Nanobody design against a toxin from an uncultured Thermomicrobiales bacterium

The target was a toxin, or possibly one domain of it, from an uncultured Thermomicrobiales bacterium.

Target sequence: MPVRNRRLILLPEAGRDVQAALHFTRERWGARQRSKYRSLLYDAMRGLIAYPELGPARDDLFPGCRSLPTGQHTVYYRITDAEIVVVRVLHRHQDAGELIRP

Starting nanobody (VHH, 118 residues): EVQLVESGGGLVQPGGSLRLSCTASGMKSRRSFWGWYRQAPGNQRELAATIFGRSYTNYADSVKGRFTISRDKNTVYLQMNSLKPEDTAVYYCHLVLLTSGEDVTGYWGQGTQVTVSS

This is the structural model for those sequences.
């Protein structure tokens, strides 16, 4: 059965976050590990289409923010009627309060 | 056609344990999310636990530390420990297949009753 028909959207900064994470992974562990990690991140984000409220609420960062820990990163996103909007993808040791600004 | 079969429900005393399982038939090995939902009488169905891959798990606050979701091939398990009367519900297995593109396909099991009572 199809789930609710939302689209997955990465804002430009989230796209850059993913590219940086994949570049780091490739340099440290090679192309095979980069490919695996890319699949992990994108599959987790696509899972939000079916489970939009999977990530705990993080309204302290901005109204409607949710976070989904995935591997060594956390996906920060919000939900609209038509979209799952990924705002940032930050390493778990980065300070989200400093890096996610209104 | 993918079909889900749950098992492992039953009657248990408070503090007891149960292990639910859910097996997908007709499923090709594909990227997937698995979840356990539960629905108590008079309440809406709520998400209790999910697993992505082999080890990426998430839990509702109400079950953290007591429930463990795990997966082996096309079977997902929910180990439920320290059970409370509030855990009484029909538990539903949910499978989400990650197909190409943006669409995902979801499947529901028929549910298995868990009753926690003296």
């Amino acid at each position: 059965m199809p789930v609710r028909n939302r689209r997955l959207i990465l804002l430009p900064e989230a796209g850059r976050d993913v590219q940086a994470a994949l570049h780091f992974t490739r340099e440290r562990w090679g192309a095979r590990q980069r490919s695996k990690y890319r699949s992990l991140l994108y599959d987790a984000m696509r899972g939000l289409i079916a489970y939009p409220e999977l990530g705990p609420a993080r309204d302290d960062l901005f109204p409607g923010c949710r976070s989904l820990p995935t591997g060594q990163h956390t996906v920060y996103y919000r939900i609209t009627d038509a979209e799952i909007v990924v705002v940032r993808v930050l390493h778990r040791h980065q300070d989200a309060g400093e890096l996610i600004r209104p | 056609e993918v079909q889900l079969v749950e098992s492992g429900g039953g009657l248990v005393q408070p503090g007891g344990s149960l292990r639910l399982s859910c097996t997908a038939s007709g499923m090709k090995s594909r990227r997937s999310f698995w979840g356990w939902y539960r629905q108590a009488p008079g309440n809406q169905r709520e998400l209790a636990a999910t697993i992505f891959g082999r080890s990426y798990t998430n839990y509702a606050d109400s079950v953290k530390g007591r429930f463990t979701i795990s997966r082996d091939k096309n079977t997902v398990y929910l180990q439920m420990n320290s059970l409370k009367p509030e855990d009484t519900a029909v538990y539903y297995c949910h499978l989400v297949l990650l197909t190409s593109g943006e669409d995902v396909t979801g499947y529901w099991g028929q549910g298995t009753q868990v009753t926690v009572s003296s």

The site lay along a target helix running through Leu40, Asp43, Ala44, Arg46, Gly47 and Ala50, together with the following loop, a nearby strand and the N-terminal segment. Numbering is sequential along each chain and follows no antibody scheme. All structures and outcomes here are model predictions, plausible but untested by experiment. Each mutant was built from and compared with the reference, the best design up to that point.

Mutant 1. Changing binder Tyr56 to Leu, in CDR2, was predicted to improve binding greatly. The tyrosine had lain against target Leu40 and Gly71, whereas leucine kept Leu40 and met Asp43 and Ala44. Binder Phe33 and Phe52 also traded some contacts, gaining target Arg46 and Ala50, and Gly47, respectively. A compact aliphatic side chain probably let the binder settle better on the helix. This mutant became the reference.

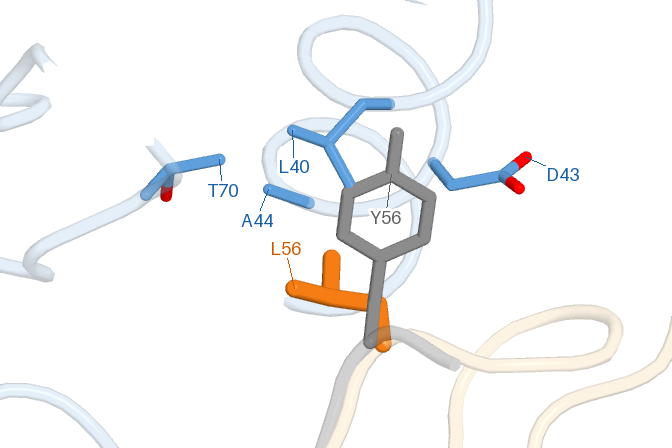
Binder Tyr56 to Leu near target Leu40, Asp43, Ala44 and Thr70, with the old binder laid onto the new pose (old side chain gray, new one orange, target residues blue). In every panel, a dashed line is a polar contact in that particular model; the text follows the consensus of the predictions, so the two can differ.

Mutant 2. With CDR3 Leu98 changed to Trp, the design ranked far lower. Tryptophan kept the contact with target Arg46 and added Ile49, but binder Glu102 lost its salt bridge to Arg46 and binder Val104 left target Asn5. The broad indole may have disturbed the rest of the loop.

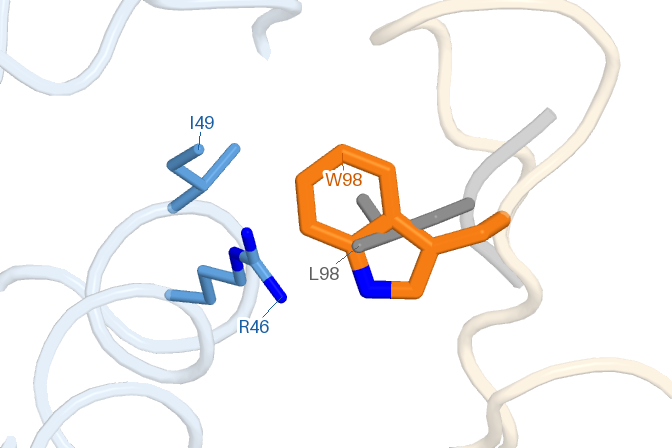
Binder Leu98 to Trp, with target Arg46 and Ile49.

Mutant 3. Val96 to Tyr, in CDR3, was computed to be strongly unfavorable. Valine had rested on target Ala50; tyrosine also reached Ile49 and hydrogen-bonded to Asn5. Binder Phe33 gained a backbone hydrogen bond to target Tyr51, but the Glu102 salt bridge disappeared, as did binder Val104's contact with target Val3. The ring was probably too large to fit without displacing its neighbors.

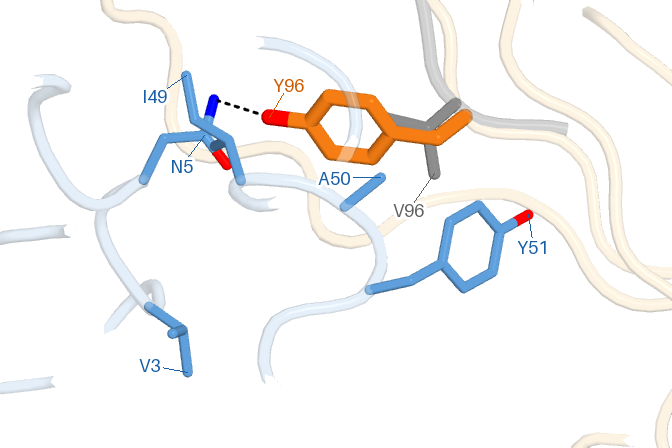
Binder Val96 to Tyr, with target Val3, Asn5, Ile49, Ala50 and Tyr51.

Mutant 4. Phe52 to Pro, in CDR2, scored far below the reference. The phenyl ring had covered target Ala44, Gly47, Tyr51 and Leu54, and with proline the model found no reliable placement for the binder. Proline cannot span that surface and may also have distorted the backbone.

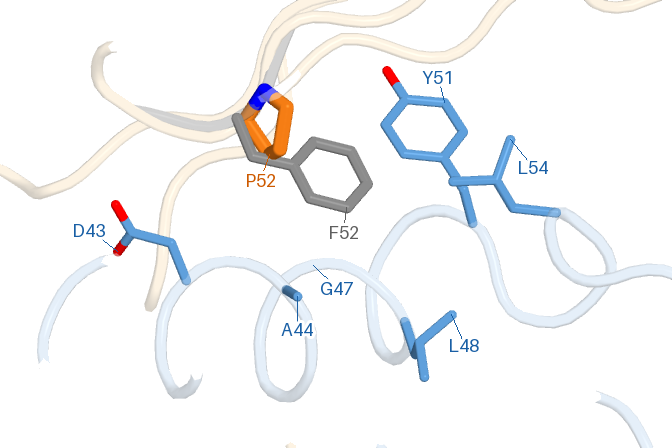
Binder Phe52 to Pro, laid onto the earlier pose, with target Asp43, Ala44, Gly47, Leu48, Tyr51 and Leu54.

Mutant 5. The change of CDR3 Val96 to Met was predicted to be highly damaging. Methionine extended from target Ala50 to Ile49, while binder Phe33, Leu56 and Val104 lost touch with target Ala50, Asp43 and Val3, respectively. Even a flexible hydrophobic side chain seemed too long here.

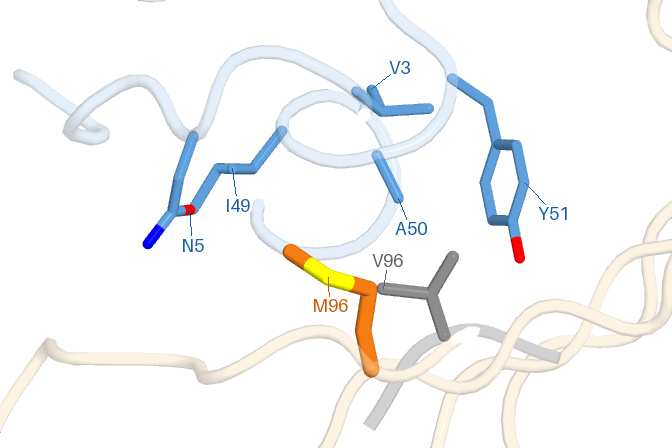
Binder Val96 to Met, with target Val3, Asn5, Ile49, Ala50 and Tyr51.

Mutant 6. Phe33 to Thr in CDR1, together with Leu56 to Ile in CDR2, ranked much lower. Phe33 had lain over target Arg46, Gly47 and Ala50, and Leu56 over Leu40, Asp43 and Ala44; the mutant could not be docked with confidence. Threonine offers far less surface than a ring and isoleucine branches closer to the backbone than leucine, so either could have spoiled the fit.

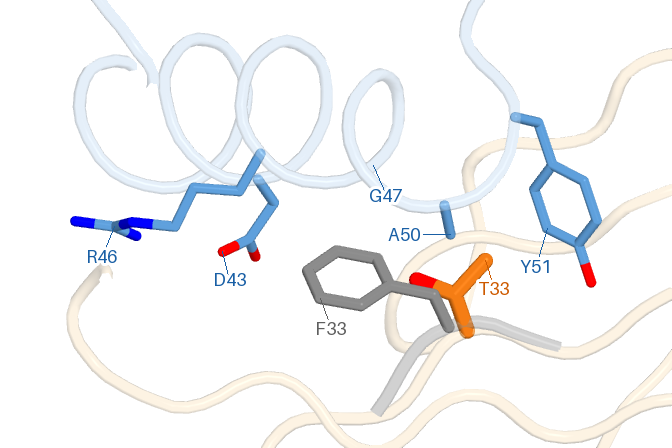
Binder Phe33 to Thr, with target Asp43, Arg46, Gly47, Ala50 and Tyr51.

Mutant 7. Asn58 to Tyr in CDR2, with Glu102 to Gly in CDR3, was predicted to be advantageous. Asparagine had touched only target Leu54. Tyrosine lay against Leu54 and Leu68 and hydrogen-bonded to Thr70 and the Pro69 backbone, suiting a strand with both nonpolar surface and polar partners. Gly102 gave up the salt bridge to target Arg46 and only grazed Asn5, so that bridge was dispensable in this combination. The changes were not tested separately, and both passed into the new reference.

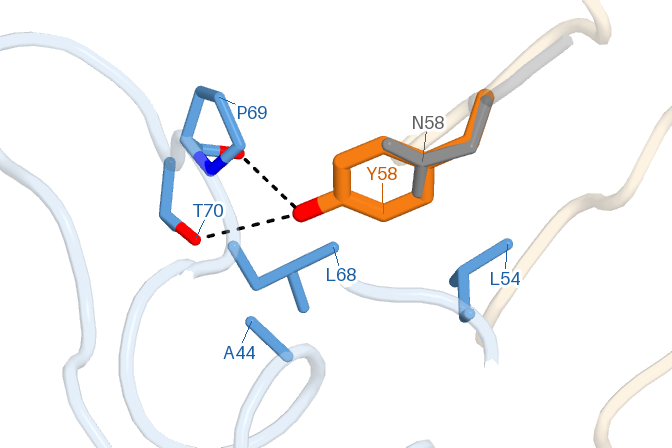
Binder Asn58 to Tyr, with target Ala44, Leu54, Leu68, Pro69 and Thr70.

Mutant 8. Combining CDR2 Tyr58 to Ser with CDR3 Asp103 to Leu was predicted to impair binding severely. No dependable complex emerged. Serine is too short to reproduce tyrosine's reach to the target strand, while Asp103 had only brushed target Asn5. That made position 58 the more obvious suspect, although Leu103 could also have altered its loop.

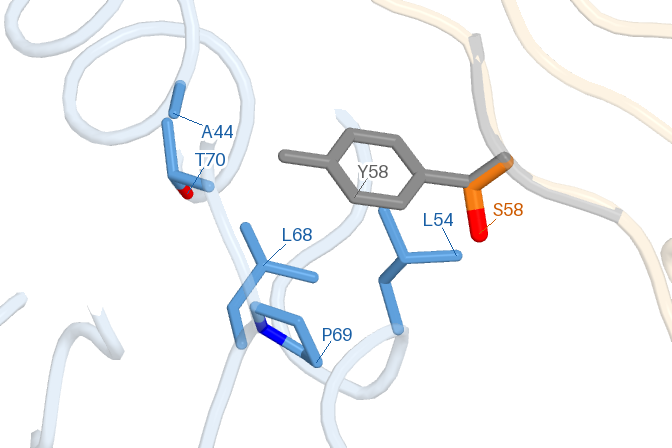
Binder Tyr58 to Ser, laid onto the earlier pose, with target Ala44, Leu54, Leu68, Pro69 and Thr70.

Mutant 9. CDR2 Phe52 to Tyr scored well below the reference, by a large margin. The binder shifted, and of the ring's target partners only Ala44 remained. Despite new contacts elsewhere, binder Phe33 left target Arg46 and Ala50, and binder Leu56 left Leu40. This snug, largely nonpolar spot apparently had no room or partner for a hydroxyl.

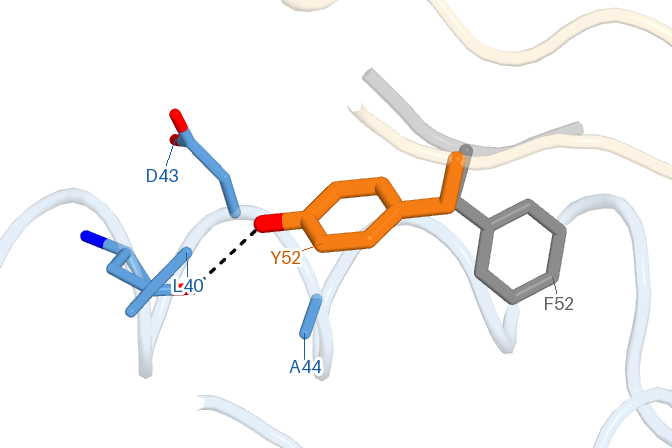
Binder Phe52 to Tyr, with the old binder laid onto the new pose and target Leu40, Asp43 and Ala44 drawn.

Mutant 10. Changing Gly35 to Gln, in CDR1, was computed to be very unfavorable. The glycine backbone had hydrogen-bonded to target Tyr51, and the mutant's position on the target was uncertain. A side chain here probably took up space needed by that tyrosine.

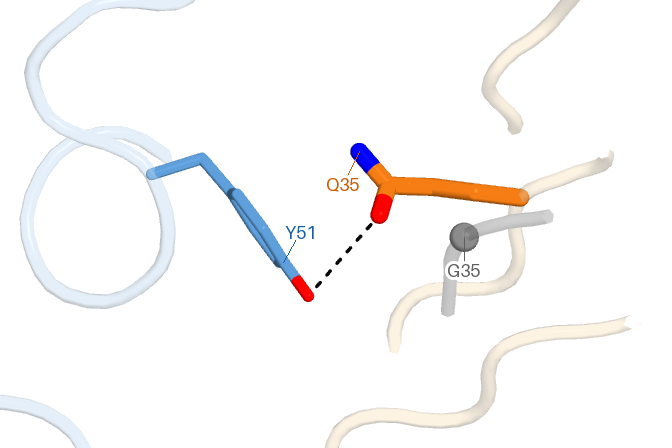
Binder Gly35 to Gln, with target Tyr51.

Mutant 11. CDR3 Leu98 to Tyr was predicted to be tolerated, ranking about level with the reference. Leucine's packing on target Arg46 gave way to a hydrogen bond with that residue's backbone, and binder Asp103 and Val104 gained interactions with target Asn5. The exchange seemed even, and showed that this position could accept a ring narrower than tryptophan's. The reference kept Leu98.

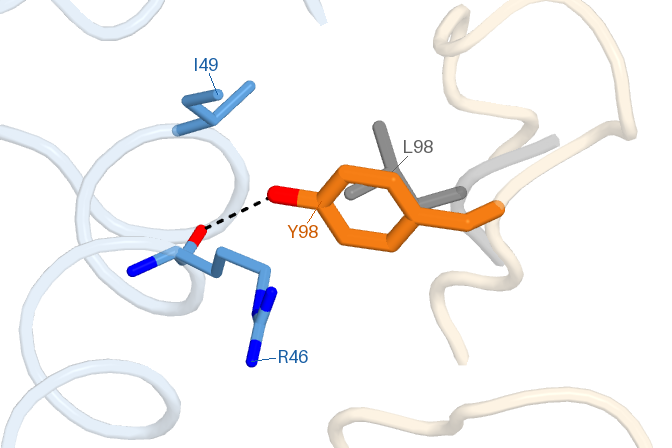
Binder Leu98 to Tyr, with target Arg46 and Ile49.

Mutant 12. A design carrying Trp34 to Tyr in CDR1 and Val96 to Glu in CDR3 ranked far lower. Either ring at 34 only skimmed target Tyr51. Glu96 kept target Ala50, traded Val3 for Tyr51 and formed a salt bridge to Arg4, but binder Gly35 and His94 lost their backbone hydrogen bonds to Tyr51. A longer, charged residue at 96 may have upset this area, though the effects of the two changes could not be separated.

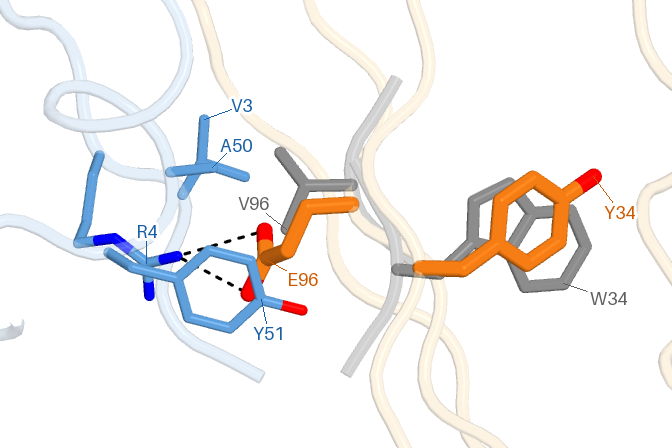
Binder Val96 to Glu and Trp34 to Tyr, with target Val3, Arg4, Ala50 and Tyr51.

Mutant 13. On its own, CDR1 Trp34 to Leu was predicted to be severely damaging. Tryptophan had hardly met target Tyr51 and leucine made no persistent contact, so direct interactions did not explain the result. The binder moved, breaking Gly35's hydrogen bond to Tyr51 and taking Phe33 off target Arg46 and Ala50. Trp34 may have supported these neighbors from within the nanobody.

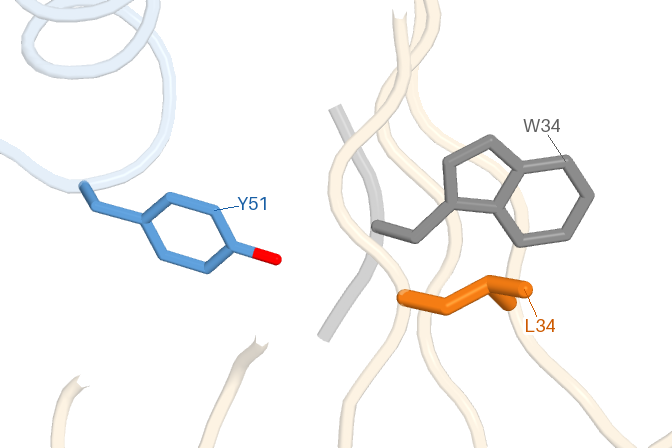
Binder Trp34 to Leu, with target Tyr51.

Mutant 14. The paired CDR2 changes Leu56 to Tyr and Tyr58 to Phe scored far below the reference. Tyr56 abandoned the helix for target Leu68 and Pro69, hydrogen-bonding to the Pro69 backbone. Phe58, lacking a hydroxyl, lost the hydrogen bonds to Pro69 and Thr70 and touched only Leu54. Weaker helix packing and poorer anchoring to the strand could both have contributed.

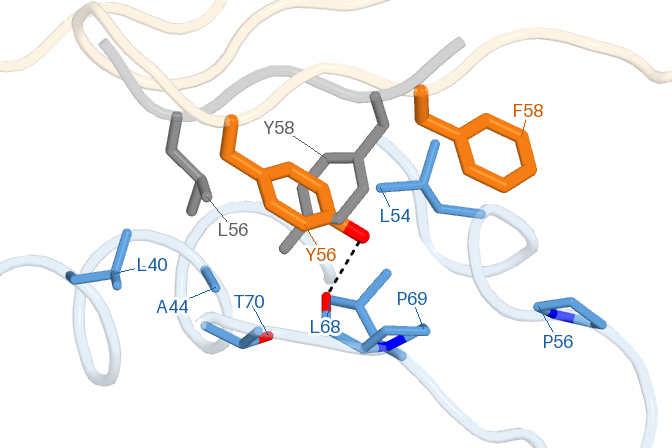
Binder Leu56 to Tyr and Tyr58 to Phe, with target Leu40, Ala44, Leu54, Pro56, Leu68, Pro69 and Thr70.

Mutant 15. His94 to Thr and Gly102 to Thr, both in CDR3, were together computed to be roughly neutral. Thr94 retained a hydrogen bond to target Tyr51 but lacked histidine's packing and backbone hydrogen bond. Thr102 bonded through its backbone to target Asn5 and leaned on Arg7. Losses and gains may have cancelled, and neither change was kept.

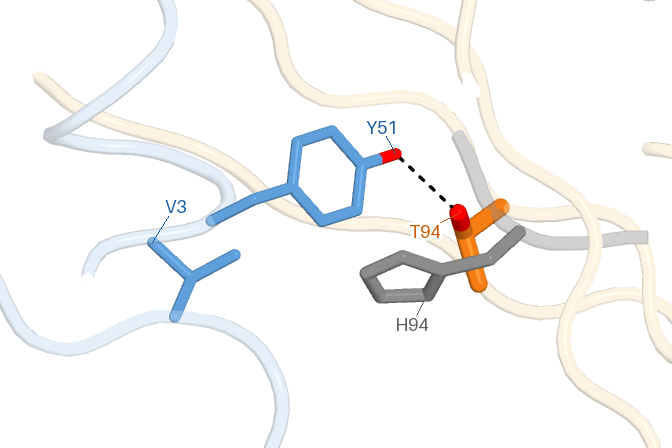
Binder His94 to Thr, with target Val3 and Tyr51.

Mutant 16. Phe52 to Asp, in CDR2, was predicted to impair binding greatly. The model could not settle on a bound arrangement. A short carboxylate was a poor match for the surface of target Ala44, Gly47, Tyr51 and Leu54, which seemed to need both the shape and the nonpolar character of phenylalanine.

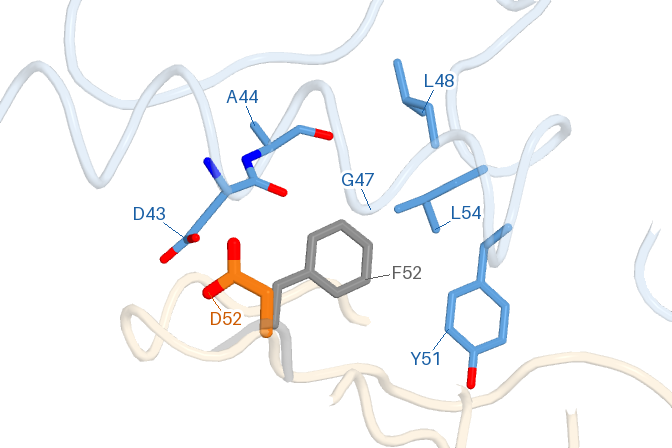
Binder Phe52 to Asp, laid onto the earlier pose, with target Asp43, Ala44, Gly47, Leu48, Tyr51 and Leu54.

Mutant 17. With CDR3 Gly106 changed to Glu, the design ranked higher. Glycine had scarcely reached target Val3, whereas glutamate lay against Pro2 and Val3 and hydrogen-bonded to the Val3 backbone. Securing the N-terminal segment apparently outweighed the loss of binder His94's backbone hydrogen bond to target Tyr51 and of binder Val104's contact with Ile49. This mutant became the reference.

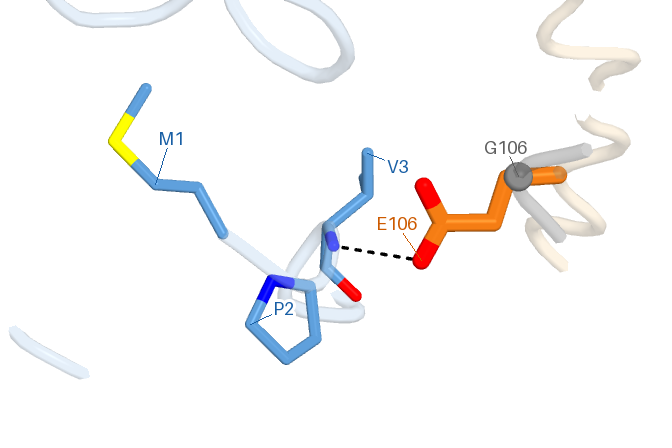
Binder Gly106 to Glu, with target Met1, Pro2 and Val3.

Mutant 18. CDR2 Leu56 to Phe was computed to be strongly unfavorable. The ring kept target Leu40 and Ala44, lost Asp43, and spread to Leu54, Leu68 and Thr70. Binder Arg54 gained a hydrogen bond to target Ser39, but binder Tyr58 lost its bonds to Pro69 and Thr70. The ring probably intruded on the area used by Tyr58.

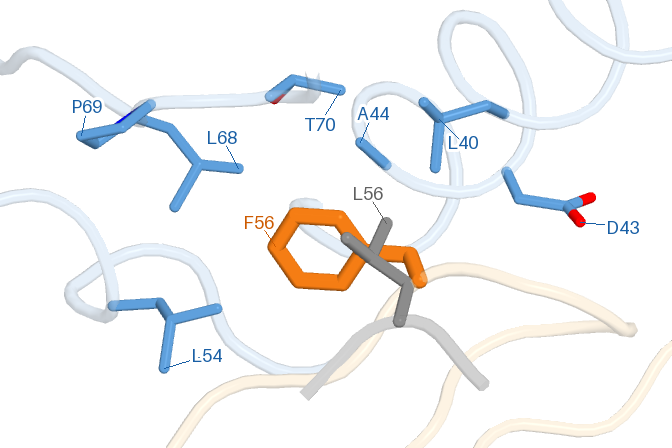
Binder Leu56 to Phe, with target Leu40, Asp43, Ala44, Leu54, Leu68, Pro69 and Thr70.

The best design overall was mutant 17, carrying Tyr56 to Leu, Asn58 to Tyr, Glu102 to Gly and Gly106 to Glu. It ranked far above the starting nanobody, and its interface was modelled with confidence.

Final sequence: EVQLVESGGGLVQPGGSLRLSCTASGMKSRRSFWGWYRQAPGNQRELAATIFGRSLTYYADSVKGRFTISRDKNTVYLQMNSLKPEDTAVYYCHLVLLTSGGDVTEYWGQGTQVTVSS

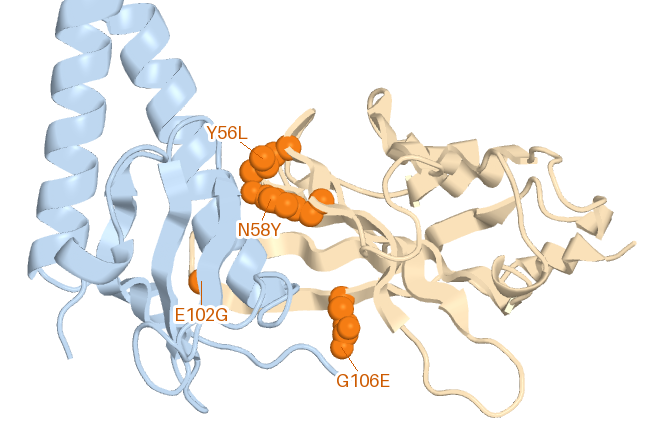
The final complex, with the target pale blue, the binder pale orange and side chains that differ from the start as orange spheres.

The predictions favored closely fitted nonpolar side chains along the target helix: binder Phe33 and Phe52 around target Gly47, Leu56 on Leu40, Asp43 and Ala44, and a small Val96 on Ala50. Binder position 98, beside target Arg46, accepted leucine or tyrosine. Target Tyr51 was held by binder Tyr37, Leu47, Thr50, Phe52 and His94 and by the backbone of Gly35. At the edges, the favored residues combined packing with hydrogen bonds to the target backbone: Tyr58 on the strand, though it was introduced alongside Gly102, and Glu106 on the N-terminal segment.

The predictions argued against rings at binder position 56, longer side chains at 96, tryptophan at 98, glutamine in place of Gly35, and every replacement tried for Phe52 or Trp34. They favored a good fit over added bulk, since larger side chains often gained contacts of their own while their neighbors lost theirs.